User: How can a small helical binder cover a site where leucines and tyrosines on a helix lie beside polar strand and loop residues? The target is an OB fold protein.

Target sequence: MSSQFARQSTVKDVNDTDQRIQITGYVKNIIGDESFMLDDNTGEIKVSIKSVDFEFHENDLINVIGEIVKQGNDVTLSAEIIQDMNKLNFEYYLKLYELRKKY

Starting minibinder: MTKKEILKRLKKRVPKKFFKEIKKQAKKYSKRDLLILFRLFPPEVDSEVSKEMLELFKKAFLGNNQ

Predicted structure:
């Protein structure tokens, strides 16, 4: 609830200065116990799950909290906490997110 | 933080009518939903924007008949 919490963002809005963020999106393209692609309708970002117990499936809606790790032009979100958001209406969530950005 | 502590901080950030509605439905919101609202809701927005934000938040987290 303080400045210590990761900034709520979308893939599109991740910027060069972000260090800890959280992004809500759909699970895609799971690769073993190592990674998946998080698709939030604004883009896709690779999520590393090496440090967490990952019990989600393709097309689950989740919120990923973690650190941005850059390797050249590649950006990876290193997951620290993953939260089930399957009860969220994602369309309305994105509208709320966009409305908040205007301020 | 507890749900009570989150609500206390929200009271200071949102218009009074907006807070009354959140408090009325507080048991329907999870602690996480309230944290997301707190992070997304900017302070000192006018009442028309606050109403739109509240309605979108309700639809996203509680559903509008869904």
């Amino acid at each position: 609830m303080s400045s210590q919490f990761a900034r709520q963002s979308t893939v599109k809005d991740v910027n060069d200065t972000d260090q800890r963020i959280q992004i809500t999106g759909y699970v895609k393209n799971i690769i073993g116990d190592e990674s998946f692609m998080l698709d939030d309708n604004t883009g896709e970002i690779k999520v590393s799950i090496k440090s967490v117990d990952f019990e989600f499936h393709e097309n689950d809606l989740i919120n990923v909290i973690g650190e941005i790790v850059k390797q050249g032009n590649d950006v990876t979100l290193s997951a620290e906490i993953i939260q089930d958001m399957n009860k969220l209406n994602f369309e309305y969530y994105l509208k709320l997110y966009e409305l908040r950005k205007k301020y | 933080m507890t749900k009570k502590e989150i609500l206390k901080r929200l009271k200071k950030r949102v218009p009074k009518k907006f807070f009354k509605e959140i408090k009325k439905q507080a048991k329907k919101y999870s602690k996480r939903d309230l944290l997301i609202l707190f992070r997304l809701f900017p302070p000192e927005v006018d009442s028309e924007v606050s109403k739109e934000m509240l309605e979108l938040f309700k639809k996203a987290f509680l559903g509008n008949n869904q």

Expert: It has to bury the greasy groups while leaving the polar ones a hydrogen-bond partner or access to water. At the start, binder helix 4 lies along target Tyr92, Leu96 and Leu99, while helix 3 reaches target Phe5 and Gln83. Every structure and binding effect here is computed rather than measured.

User: What does M53F do to this baseline?

Expert: M53F improves predicted binding and is carried forward. Binder Met53 in helix 4 touches target Leu96, Leu99 and Arg100. Phenylalanine keeps the leucine contacts, and its rigid ring may cover them better.

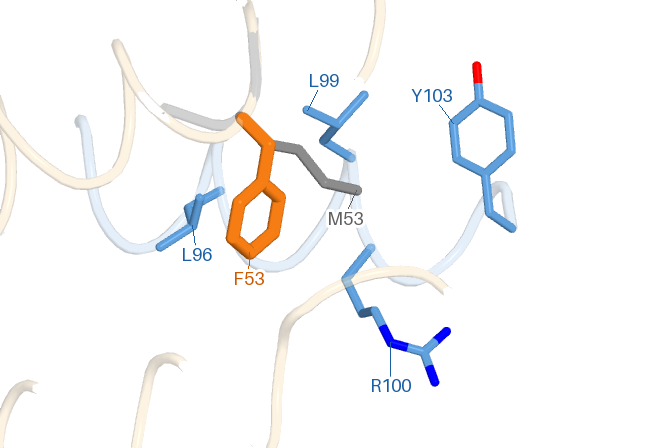
M53F, with the old side chain gray, the new one orange, and target Leu96, Leu99, Arg100 and Tyr103 blue. Throughout, dashed lines are the polar contacts of just the one model drawn; the description keeps to bonds found in a majority of the models.

User: And A60S?

Expert: A60S is predicted to destabilize the complex greatly. Binder Ala60 nestles against target Tyr92 and Tyr93 and shares a backbone hydrogen bond with target Asn89. The variant cannot be placed reliably, perhaps because a hydroxyl is costly to bury there.

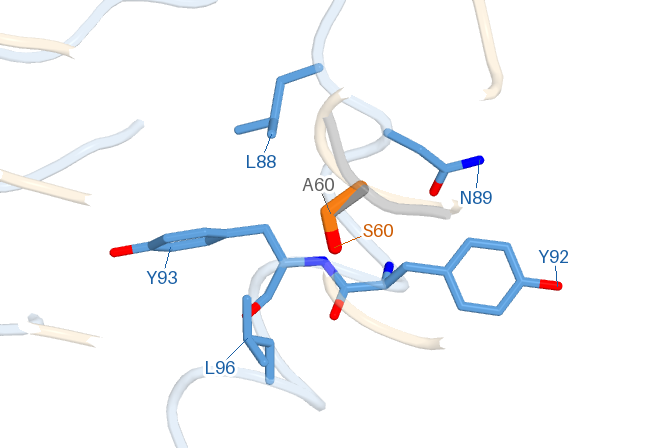
A60S beside target Asn89, Tyr92 and Tyr93.

User: What about L56W?

Expert: The predicted effect of L56W is strongly negative. Binder Leu56 fits among target Tyr92, Lys95, Leu96 and Leu99. Tryptophan may be too bulky, though no dependable arrangement emerges to show it.

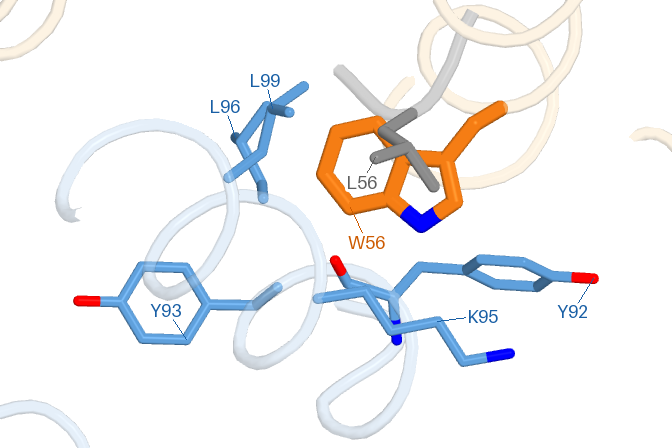
L56W laid onto the earlier pose, with target Tyr92, Lys95, Leu96 and Leu99.

User: How does R39Q fare in helix 3?

Expert: The R39Q variant is predicted to bind more tightly and becomes the baseline. Binder Arg39 hydrogen-bonds to the backbone of target Ser3 and Gln4, whereas glutamine only grazes target Phe5 through Gln8 and Gln22. Binder Leu35 gains contact with target Phe5, and shedding positive charge near target Arg7 may also help.

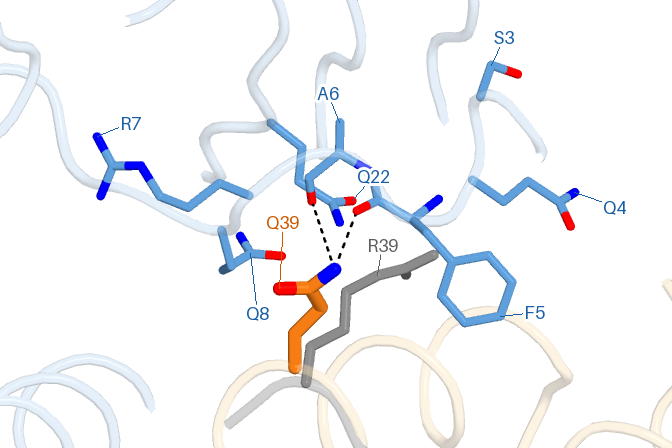
R39Q with target Ser3 through Gln8 and Gln22.

User: What about I36M with G63P?

Expert: Predicted binding is essentially unchanged, so neither is kept. Binder residue 36 trades target Gln8 for Asn63 and Met85, possibly an even exchange. In the binder's tail, Pro63 skims target Lys87 and Asn89, where glycine has no lasting contact.

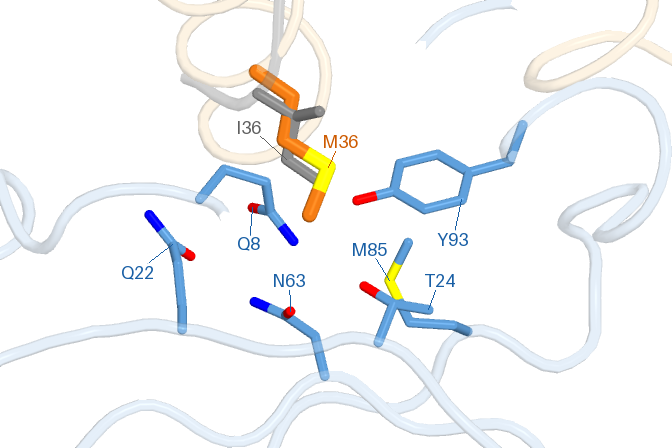
I36M near target Gln8, Asn63 and Met85.

User: And Q39F?

Expert: Q39F is computed to be highly unfavorable. The ring rests on target Phe5, replacing glutamine's light contacts along that loop. The exposed backbone there probably prefers a polar neighbor.

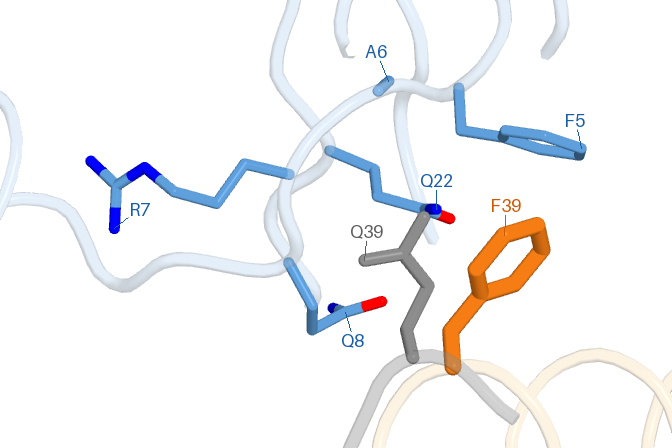
Q39F with target Phe5 through Gln8.

User: What does R32L do?

Expert: R32L leaves predicted binding about the same and is set aside. Binder Arg32 lies against target Ile65 and Gln83, leucine against Gln83 alone. The charge therefore seems dispensable.

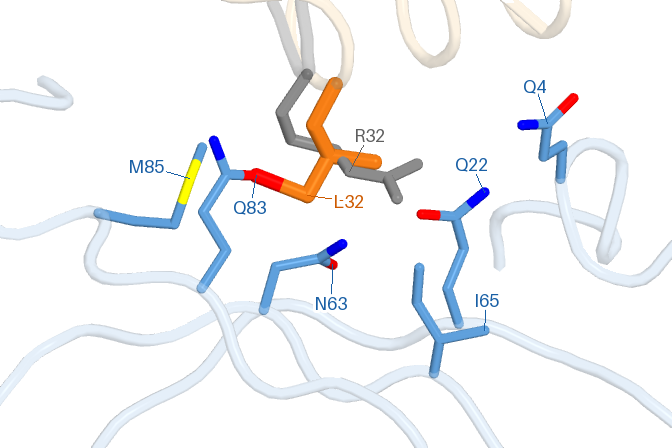
R32L beside target Ile65 and Gln83.

User: And I36M alone?

Expert: Its predicted effect is roughly neutral, so the baseline stands. Methionine again swaps target Gln8 for Asn63 and Met85, while binder Leu40 loses target Arg100. Gains and losses may cancel.

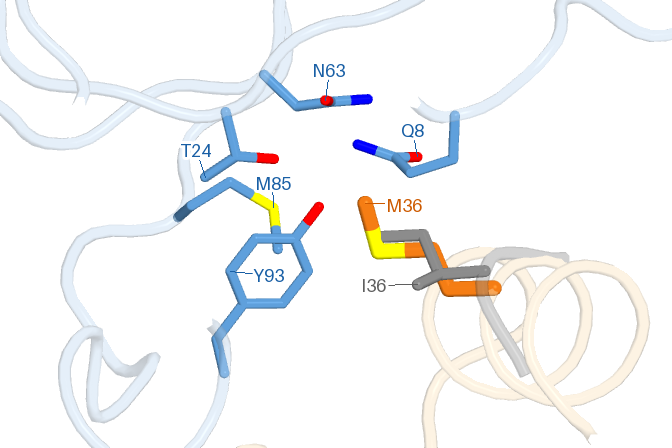
I36M with target Gln8, Asn63, Met85 and Tyr93.

User: What about R32H with F38Y?

Expert: The pair is predicted to stabilize the complex, and both stay. Binder His32 leaves target Ile65, touches Asn63 and Met85, and hydrogen-bonds to Gln83. Binder Tyr38 gives up phenylalanine's contact with target Phe5, while neighboring Gln39 settles against target Arg7 and Gln8, bonding to the latter's backbone. Better polar pairing may explain the gain, but neither mutation can be credited alone.

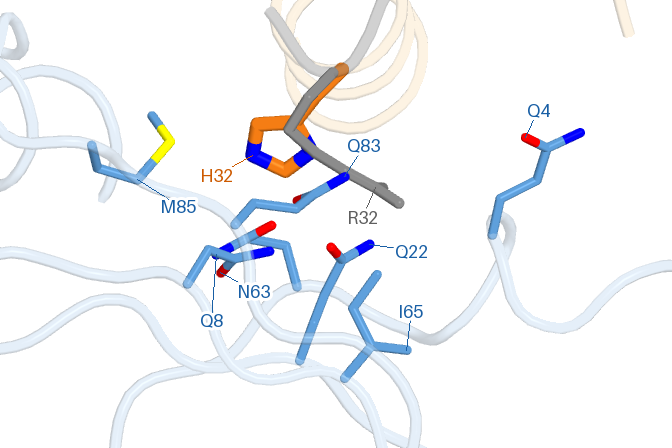
R32H among target Asn63, Ile65, Gln83 and Met85.

User: And D33T with N64L?

Expert: Predicted binding is improved, and both join the baseline. Binder Asp33 hardly reaches target Met85, whereas Thr33 hydrogen-bonds to target Gln83. Binder His32 loses that bond and shifts toward target Ile65 and Ile81. In the tail, Leu64 covers target Met85, where asparagine has no steady partner. Either mutation could be responsible.

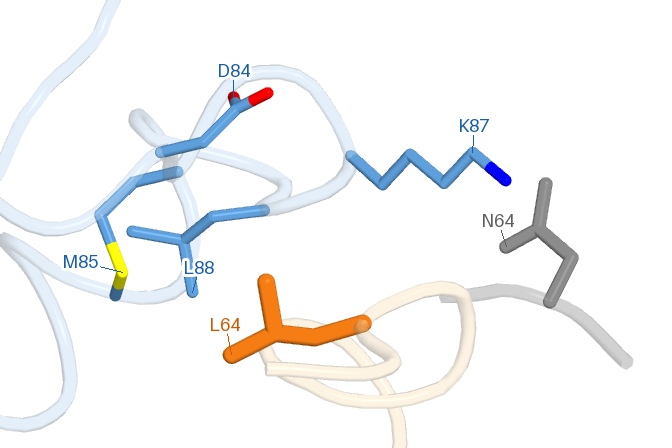
N64L near target Met85 and Leu88, with the old binder laid onto the new pose.

User: What happens with I36M and F41T?

Expert: This variant is predicted to bind far more weakly. Binder Met36 keeps target Gln8 and adds Asn63 and Met85. Binder loop residue 41 goes from brushing target Arg100 to bonding with it through the backbone, while binder Leu40 loses that arginine. These contacts don't explain so large a drop.

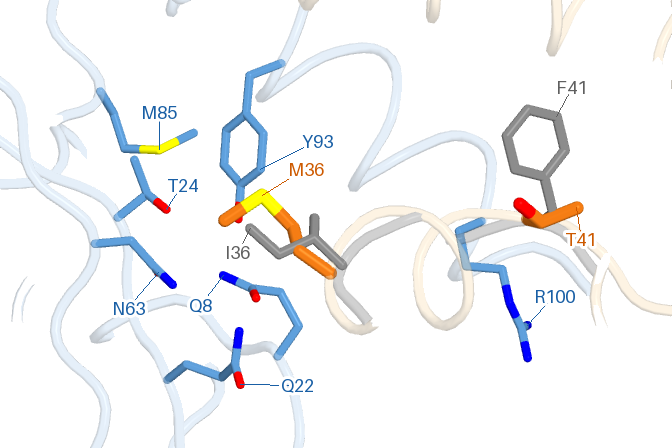
I36M and F41T with target Gln8, Asn63, Met85 and Arg100.

User: And L64I?

Expert: L64I reduces predicted binding. The binder side chain moves from target Met85 to Leu88, suggesting that branching nearer the backbone suits this spot less well.

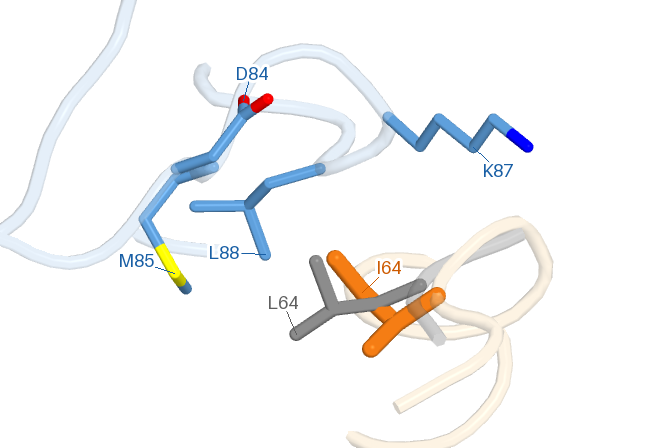
L64I beside target Met85 and Leu88.

User: What about M1L, L56R and L64F together?

Expert: They are computed to be very unfavorable, with no trustworthy pose. In the baseline, binder Met1 touches target Phe5, Leu56 the target helix, and Leu64 target Met85. Burying arginine against target leucines is a plausible cause, but it isn't isolated.

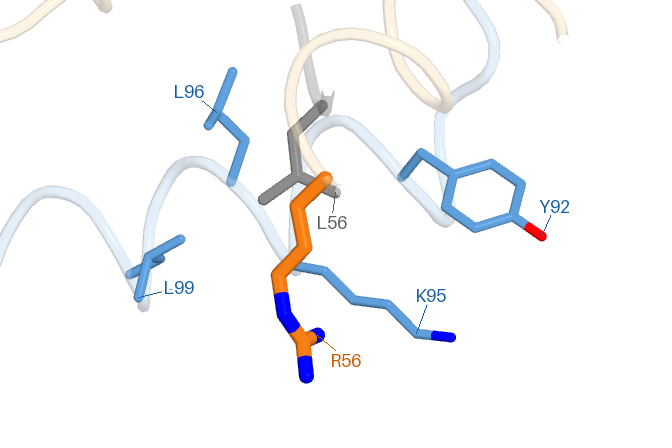
L56R with target Tyr92, Lys95, Leu96 and Leu99.

User: And L56A?

Expert: L56A sharply reduces predicted binding. Alanine still meets target Lys95 and Leu96 but no longer reaches Tyr92 or Leu99. Since tryptophan also fares badly, the position seems to need a medium-sized hydrophobic group.

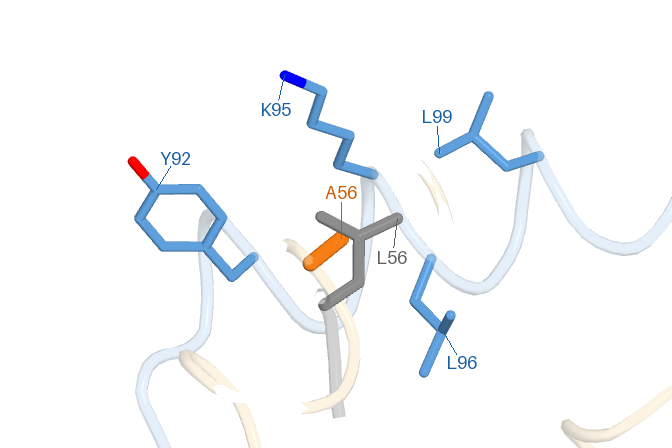
L56A facing target Tyr92, Lys95, Leu96 and Leu99.

User: What do H32L, I36M and F41T do together?

Expert: Their predicted effect is positive, and all are kept. Binder Leu32 retains histidine's contacts with target Ile65 and Gln83 but drops Ile81. Binder Met36 extends from target Gln8 to Asn63 and Met85, and Thr41, like phenylalanine, just grazes target Arg100. Binder Phe61 gains target Leu96.

Without H32L, the other mutations do badly on the same baseline, so leucine makes the difference here. Yet R32L is neutral in an earlier setting. Its value apparently depends on its neighbors, in a way the contacts don't reveal.

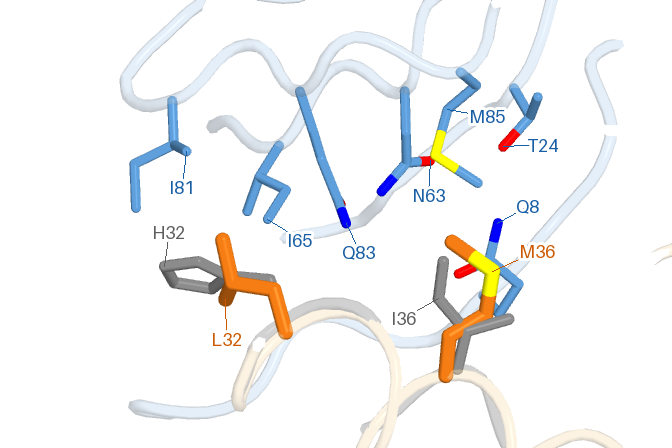
H32L and I36M with target Gln8, Asn63, Ile65, Gln83 and Met85.

User: And I6M with Y29W?

Expert: The pair is predicted to destabilize the complex severely. Neither binder position, in helix 1 and a loop respectively, steadily touches the target before or after. Binder Phe61 loses target Leu96 and the tail's contacts shift, so the harm may be indirect, through the binder's own fold.

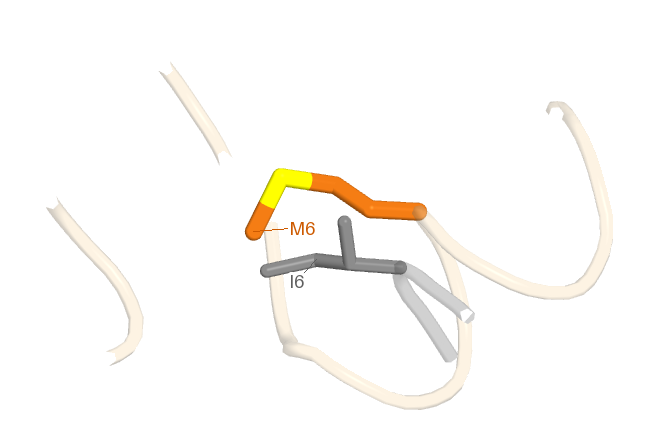
I6M, with no target residue close enough to draw.

User: Which design is best overall?

Expert: The one carrying R32L, D33T, I36M, F38Y, R39Q, F41T, M53F and N64L, whose predicted binding is greatly improved over the start.

Final sequence: MTKKEILKRLKKRVPKKFFKEIKKQAKKYSKLTLLMLYQLTPPEVDSEVSKEFLELFKKAFLGLNQ

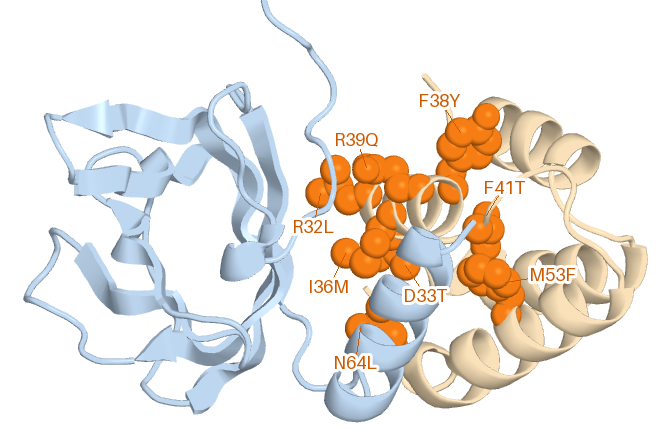
The final complex, with the target pale blue, the binder pale orange and the changed side chains as orange spheres.

User: What does this target want from a binder?

Expert: The predictions favor a fitted hydrophobic face against the target helix: an aromatic ring at binder position 53, leucine at 56 and little alanine at 60, flanked by Leu40 and Phe61. Around target Ile65 and Met85, they favor binder Leu32, Met36 and Leu64, with the first two helping in combination with Thr41. Polar groups suit the edges, where binder Thr33 pairs with target Gln83 and binder Gln39 with the target's loop backbone.

They disfavor serine at binder position 60, a much larger or smaller residue at 56, phenylalanine at 39 and isoleucine at 64. They also suggest care with mutations away from the interface, and judging each side chain together with its neighbors.